# Reading the interface between a minibinder and ribosomal protein bL17

The surface this binder covers is formed mainly by helices of bL17, a protein of the bacterial large ribosomal subunit. It combines a patch of nonpolar side chains with many positively charged ones, mostly lysines. The binder is a helical miniprotein of 66 residues. All structures and binding effects described here are computed predictions, not measurements.

Target sequence: MFNKEMRHHNTKRKFGRETNQRKALMKSLAVNLIKNDKIKTTEAKAKELRPFIEKLVTKAKGGDLAKRRIVASVIGILSTKKLFDKIAPKYKDRNGGYTRITKMPRRKTDGSKISIIEFV

Starting binder sequence: SEEEDNERIALAYEEVKKLGPEEQARRIKELIREGLSEDAFELLKFSAKYVVPSDVFEEIMREARQ

The predicted pose of the binder on its target:
Amino acid sequence: MFNKEMRHHNTKRKFGRETNQRKALMKSLAVNLIKNDKIKTTEAKAKELRPFIEKLVTKAKGGDLAKRRIVASVIGILSTKKLFDKIAPKYKDRNGGYTRITKMPRRKTDGSKISIIEFV
Amino acid sequence: SEEEDNERIALAYEEVKKLGPEEQARRIKELIREGLSEDAFELLKFSAKYVVPSDVFEEIMREARQ
Repeated sequence: MFNKEMRHHNTKRKFGRETNQRKALMKSLAVNLIKNDKIKTTEAKAKELRPFIEKLVTKAKGGDLAKRRIVASVIGILSTKKLFDKIAPKYKDRNGGYTRITKMPRRKTDGSKISIIEFV
Repeated sequence: SEEEDNERIALAYEEVKKLGPEEQARRIKELIREGLSEDAFELLKFSAKYVVPSDVFEEIMREARQ
């Protein structure tokens, strides 16, 4: 009982900090994917990134200025420009399925499942 | 309209960036209570998730789940 109460207090603060770090990681991966059209990362990160990046593409497809401003506040002006002006227009006639995840051999150093995520 | 709702969210967001956490939560909750189209509501949730601190986001989501 006492340990659960202490863990709940500590977990709330720790969870919030770890969640913020995870958000920063997803933003960075999205920026890299937009910059390079494909990235190599762990399978877990690629699977987590996919729904995030595909939501960004969907927001960019309509050209809505308000959505552009919000996306820029998340991934930065440069990445937003490429997403709205170069990437999203390719998908005007498609709903979803903007990325592909391809499995790669495991990383030798730690055995991690590695994947490539890329715009199709 | 959905476009008007989206614009309200973007403008509120420019103001919220300048505020402390209690005011951020209050301002965003006011938007929810005023009513939003379904697409604009998704935009609001996305914006909150990635720009305000996690504890503010969770407070907003408790309101949004009604």

Each variant makes one or more replacements in the template, meaning the best binder so far. The starting sequence is the first template.

## 1. Asp39Asn

What's the likely effect of Asp39Asn? A large loss in predicted binding. In the template, Asp39 on the binder's third helix forms a salt bridge with target Lys67. Asparagine has nearly the same shape but no charge, and the variant cannot be placed reliably on the target. Negative charge here probably helps the binder approach this positive surface.

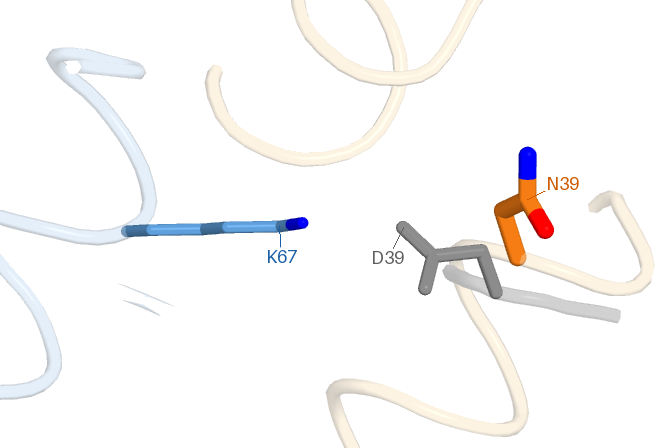
Asp39Asn laid onto the template's pose beside target Lys67, with the old side chain gray, the new one orange and the target blue. Only one of the repeated predictions is pictured each time, with dashes for its possible hydrogen bonds; some don't hold up in repeat predictions, and the text doesn't count them.

## 2. Ala10Glu/Phe46Tyr/Val52Ala

Does Ala10Glu/Phe46Tyr/Val52Ala weaken binding? Yes, the prediction is far worse. In the template, binder Ala10 rests against target Ala66 and Ile70, binder Phe46 sits among target Phe52, Leu56, Lys59 and Ile70, and binder Val52 grazes target Lys23. The variant has no dependable binding position. Adding a charge and a hydroxyl to largely nonpolar contacts may be costly, but no single replacement can be blamed.

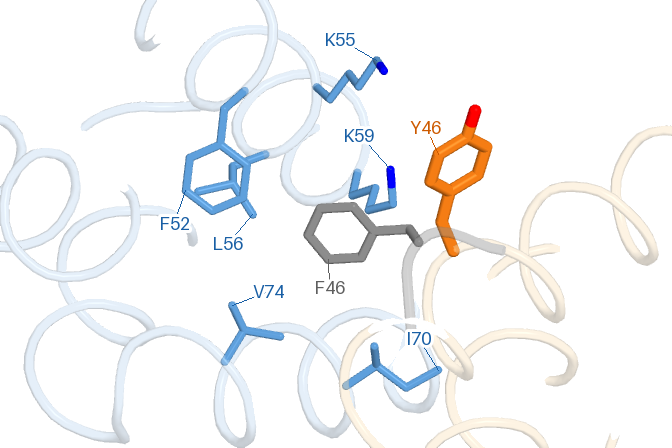
Phe46Tyr laid onto the template's pose, with target residues including Phe52, Leu56, Lys59 and Ile70.

## 3. Ser47Ala

Should Ser47Ala be avoided? No, it greatly boosts predicted binding. Ser47, on the binder's third helix, hardly reaches target Ile70, whereas alanine packs against it. Binder Lys17 also gains a hydrogen bond to target Ser73. Alanine favors helices and has no hydroxyl to satisfy, which probably suits a nonpolar neighbor. This variant becomes the template.

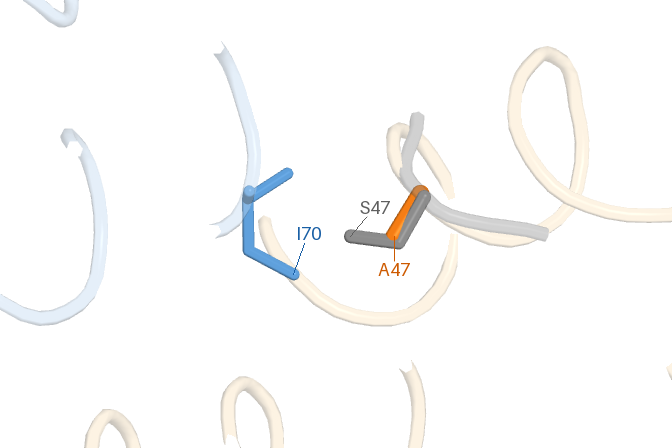
Ser47Ala beside target Ile70.

## 4. Leu11Arg/Pro53Asp

What happens to binding if we go with Leu11Arg/Pro53Asp? It is predicted to improve. Before and after, position 11 on the binder's first helix only brushes target Arg69, and position 53 in a binder loop only brushes target Asn20. These contacts do not explain the gain. Both replacements join the template.

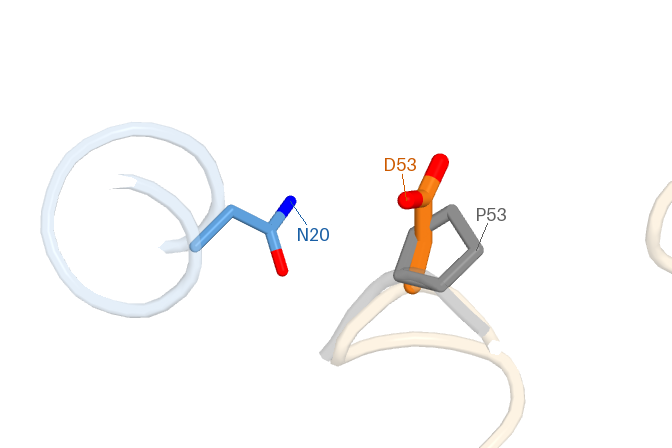
Pro53Asp near target Asn20.

## 5. Arg11Val/Lys49Arg/Tyr50Ala

What's the likely effect of Arg11Val/Lys49Arg/Tyr50Ala? A steep fall in modelled binding. Binder Tyr50, on the third helix, lies against target Lys27, Phe52 and Val74, and alanine keeps only the Val74 contact. Binder Arg49 preserves the backbone hydrogen bond to target Lys23, while binder Val11 has no lasting contact.

Target Arg69 also loses its packing with binder Ala10 and its salt bridge with binder Glu14. Removing the broad aromatic ring is a plausible cause of the fall, though it is not tested alone.

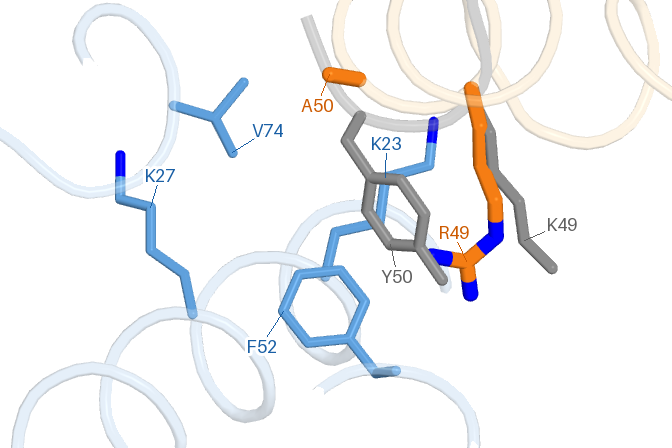
Tyr50Ala and Lys49Arg with target Lys23, Lys27, Phe52 and Val74.

## 6. Ile9Met/Asp53Leu

Does Ile9Met/Asp53Leu weaken binding? Yes, severely, according to the prediction. In the template, binder Ile9 just reaches target Ile70, and binder Asp53 just reaches target Asn20. The variant finds no convincing placement, which such light contacts do not explain. A changed fit on the first helix or the loop's lost charge could contribute.

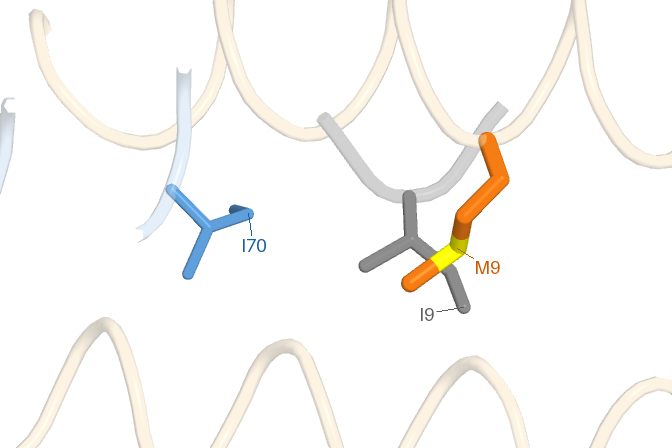
Ile9Met laid onto the template's pose near target Ile70.

## 7. Glu7Arg/Ala10Pro/Lys17Glu

Should Glu7Arg/Ala10Pro/Lys17Glu be avoided? Yes, predicted binding drops. All three sit on the binder's first helix. Arg7 gives up the salt bridge to target Arg69, and binder Glu17 loses the hydrogen bond to target Ser73. Binder Pro10 still touches target Ala66, Arg69 and Ile70, but proline tends to strain a helix. Either the lost polar contacts or that strain may matter.

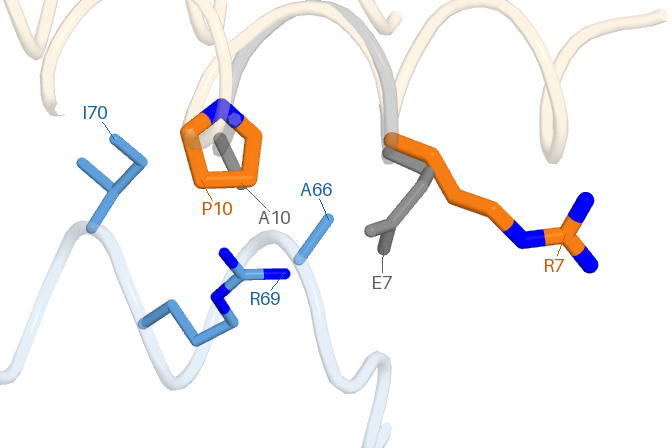
Ala10Pro and Glu7Arg with target Ala66, Arg69 and Ile70.

## 8. Glu7Gln/Arg11Glu/Ser54Gln

What happens if we go with Glu7Gln/Arg11Glu/Ser54Gln? Computed binding gets much weaker. The binder's neutral Gln7 cannot keep the salt bridge to target Arg69, and binder position 11 still only skims that residue. On the binder's fourth helix, Gln54 retains the contacts with target Thr19 and Asn20 and adds a hydrogen bond to target Lys23. The extra bond apparently cannot offset the other changes.

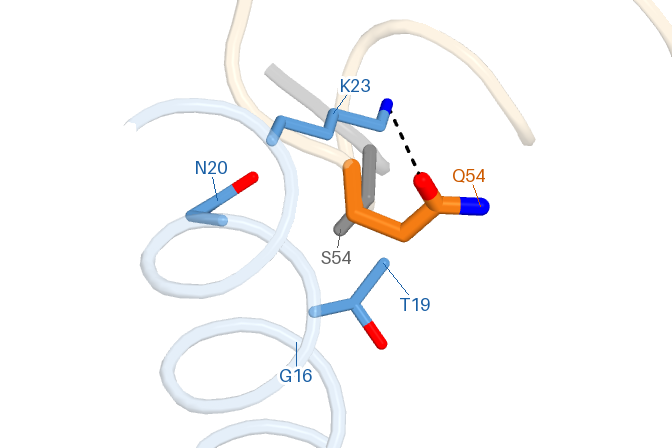
Ser54Gln with target Gly16, Thr19, Asn20 and Lys23.

## 9. Glu7Arg/Ser54Ala

What's the likely effect of Glu7Arg/Ser54Ala? A large loss in binding is expected. Binder Ala54 keeps serine's packing against target Thr19 and its backbone hydrogen bond to target Asn20. Binder Arg7, however, loses the salt bridge to target Arg69. Suspicion falls on position 7, where an attractive charge pair disappears.

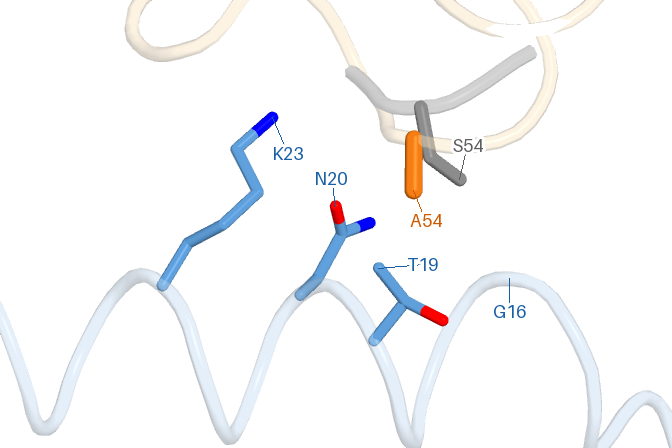
Ser54Ala with target Gly16, Thr19, Asn20 and Lys23.

## 10. Asn6Lys

Does Asn6Lys weaken binding? Yes, it is predicted to. On the binder's first helix, Asn6 hydrogen-bonds to target Asp64, and lysine makes a salt bridge there instead. Meanwhile, binder Glu3 comes close to the like-charged Asp64, and binder Leu43 loses touch with target Lys59. The longer side chain may win its salt bridge at the expense of the surrounding fit.

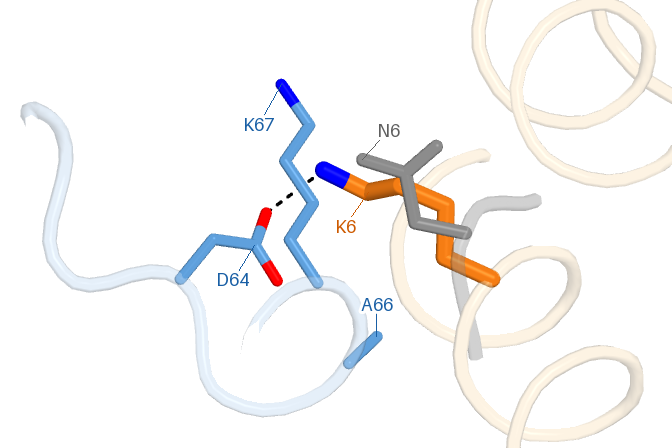
Asn6Lys with target Asp64, Ala66 and Lys67.

## 11. Ala10Met/Tyr13Leu/Asp39Glu

Should Ala10Met/Tyr13Leu/Asp39Glu be avoided? No, it boosts modelled binding. Binder Met10 meets the same target residues as alanine, namely Ala66, Arg69 and Ile70, and binder Leu13 takes over tyrosine's contact with Ile70. The pair may fit this nonpolar patch more closely, although the credit cannot be divided. Binder Val52 gains a backbone hydrogen bond to target Lys23, and binder Ser54 adds a hydrogen bond to target Asn20.

The gain comes even though binder Glu3 approaches target Asp64 and binder Glu39 gives up the salt bridge to target Lys67. Unlike asparagine, glutamate keeps position 39 negative, so the charge may matter more than that particular bridge. All three replacements enter the template.

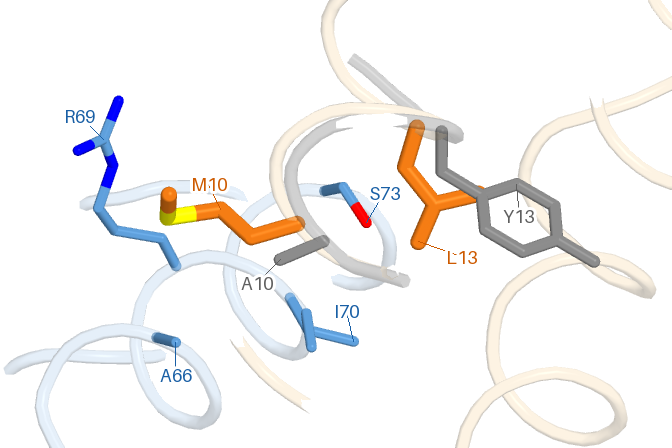
Ala10Met and Tyr13Leu with target Ala66, Arg69, Ile70 and Ser73.

## 12. Leu43Val

What happens to binding if we go with Leu43Val? Very little; the prediction is roughly unchanged. Leu43, on the binder's third helix, contacts target Lys59, Lys67 and Ile70, while the shorter valine reaches only Ile70. Its packing against the lysines therefore seems dispensable. The template keeps leucine.

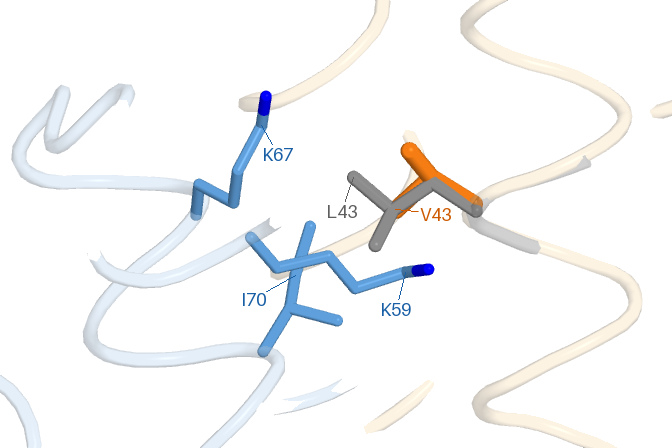
Leu43Val with target Lys59, Lys67 and Ile70.

## 13. Ile9Leu/Leu43Tyr/Val51Thr

What's the likely effect of Ile9Leu/Leu43Tyr/Val51Thr? A heavy loss in predicted binding. Binder Leu9 still meets target Ile70, binder Tyr43 adds a hydrogen bond to the backbone of target Lys59, and binder Thr51 touches target Val74 as well as Ser73.

Other contacts shift too. Binder Glu39 gains a salt bridge to target Lys67, binder Glu14 loses one to target Arg69, and binder Phe46 trades target Lys55 for Val74. The bulky tyrosine may displace its neighbors, but the contacts give no clear cause.

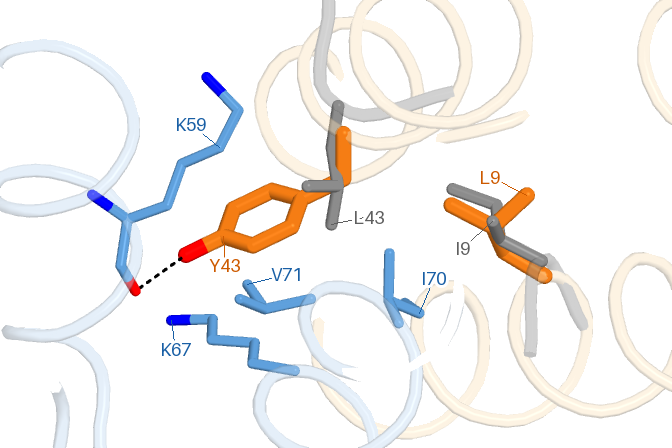
Leu43Tyr and Ile9Leu with target Lys59, Lys67, Ile70 and Val71.

## 14. Phe46Arg

Does Phe46Arg weaken binding? Yes, computed binding falls sharply. Phe46, on the binder's third helix, nestles against target Phe52, Lys55, Leu56 and Lys59. Arginine holds no stable contact, and the binder sits differently on the target. A ring can cover both nonpolar residues and the hydrocarbon stems of lysines, whereas arginine probably fits poorly and is repelled by the lysines' charged tips.

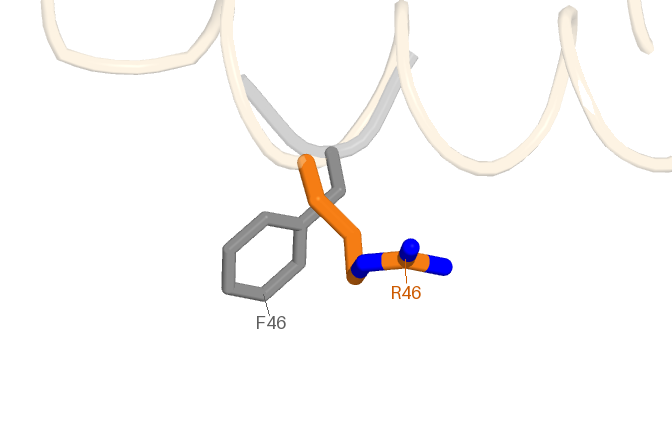
Phe46Arg with the old binder laid onto the new pose, where no target residue is near enough to draw.

## 15. Ser54Ala

Should Ser54Ala be avoided? Not necessarily; it is predicted to be neutral. Binder Ala54 loses the side-chain hydrogen bond to target Asn20 but keeps the backbone one, along with the packing against target Thr19. Binder Lys17 also slips away from target Ser73.

The hydroxyl seems to add little. This points further to Glu7Arg as the trouble in variant 9, although the template has changed since then. Serine stays.

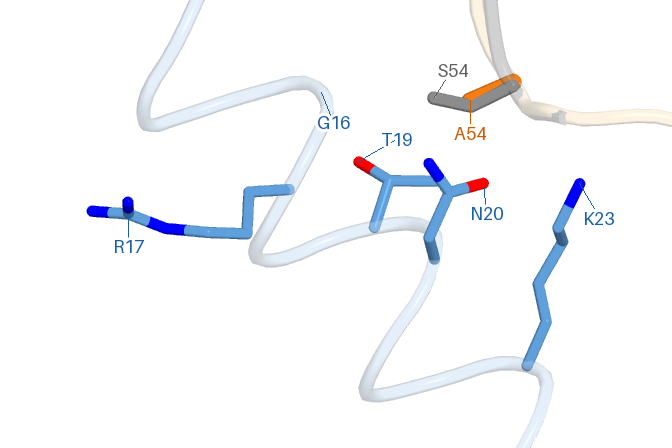
Ser54Ala with target Gly16, Arg17, Thr19, Asn20 and Lys23.

## 16. Glu3Lys/Gly20Pro/Glu42Asp

What happens if we go with Glu3Lys/Gly20Pro/Glu42Asp? Modelled binding stays about the same. Binder Lys3 removes a like-charge pairing with target Asp64, while the binder's shorter Asp42 loses a salt bridge to target Lys59. Position 20, in a binder loop, has no regular target contact in either form. A benefit and a cost may cancel, or each may simply be small. The template is unchanged.

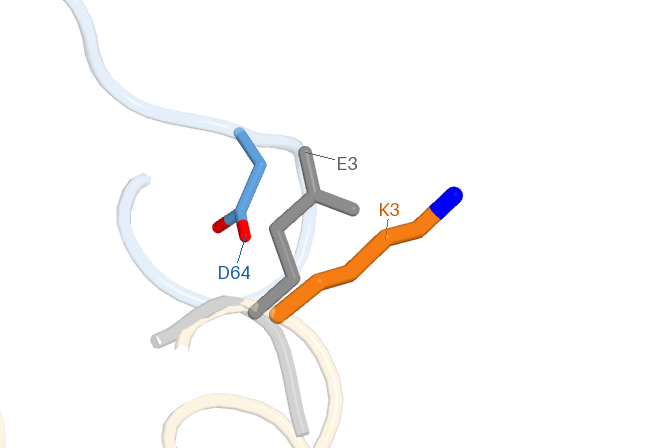
Glu3Lys near target Asp64.

## 17. Lys17Ser/Leu43Trp/Asp55Trp

What's the likely effect of Lys17Ser/Leu43Trp/Asp55Trp? Much weaker binding is predicted. Binder Ser17 no longer reaches target Ser73, binder Trp43 exchanges target Lys67 for Val71, and binder Phe46 loses target Lys59. New contacts do not rescue the variant: binder Trp55 meets target Arg13, binder Tyr50 meets target Met26, and binder Asp53 hydrogen-bonds to target Asn20. Crowding at binder position 43 or the lost negative charge at 55 could be responsible.

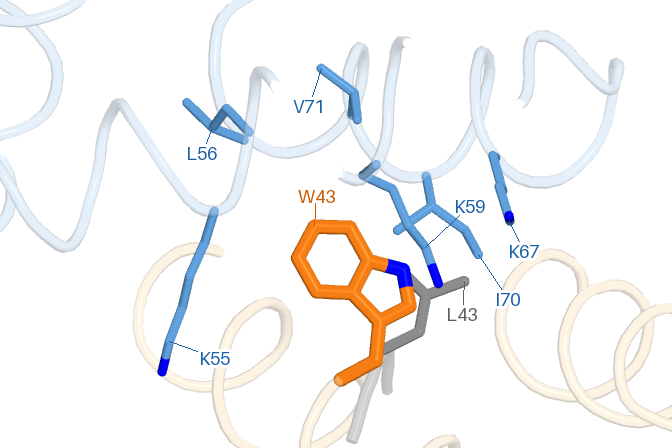
Leu43Trp with target residues including Lys59, Lys67, Ile70 and Val71.

## 18. Ile9Asn

Does Ile9Asn weaken binding? Yes, the predicted loss is large. In this template, binder Ile9 lies against target Ile70. Asparagine loses that contact, and the salt bridge from binder Glu14 to target Arg69 goes too. Isoleucine probably helps seat the first helix. Its shape may count as well as its nonpolar character, since methionine and leucine also appear here in much poorer variants, though alongside other replacements.

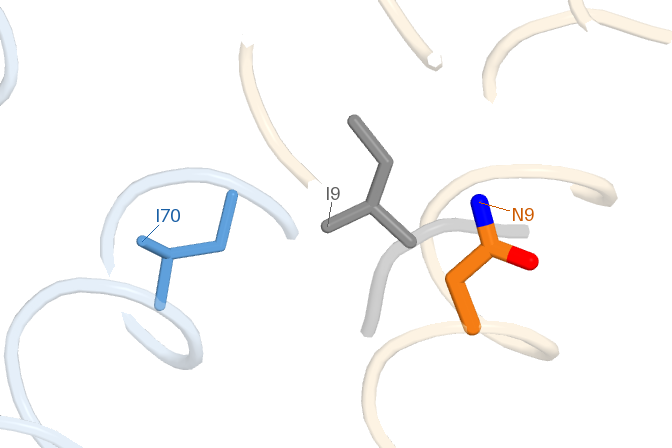
Ile9Asn beside target Ile70.

## The best-ranked design

Variant 11 ranks best, with predicted binding far better than that of the start and a confidently modelled interface. It carries Ala10Met/Leu11Arg/Tyr13Leu/Asp39Glu/Ser47Ala/Pro53Asp.

Final binder sequence: SEEEDNERIMRALEEVKKLGPEEQARRIKELIREGLSEEAFELLKFAAKYVVDSDVFEEIMREARQ

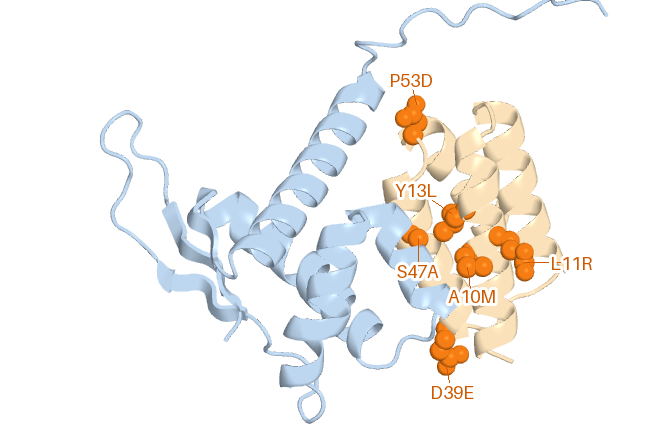
The final complex, with the target pale blue, the binder pale orange and side chains that differ from the start as orange spheres.

## What bL17 wants from a binder

The predictions favor nonpolar side chains around target Ile70, supplied by binder Ile9, Met10, Leu13 and Leu43, with valine serving about equally well at 43. Alanine is strongly preferred to serine at binder position 47. Around target Phe52, they favor the binder's aromatic Phe46 and Tyr50, with more direct evidence for Phe46.

Among polar binder residues, they favor Asn6 facing target Asp64, a negative charge at 39, and probably glutamates at 7 and 14 near target Arg69. Binder Arg11 and Asp53 help when introduced together, for reasons that remain unclear. Binder positions 49, 52 and 54 make backbone hydrogen bonds to target Lys23 or Asn20, and either serine or alanine suits 54.

The predictions argue most directly against asparagine at binder positions 9 or 39, lysine at 6 and arginine at 46. Combined replacements also warn against large aromatics at 43, removing the ring at 50 and losing the acid at 7. An added hydrogen bond or salt bridge is not enough to favor a replacement if the surrounding fit suffers.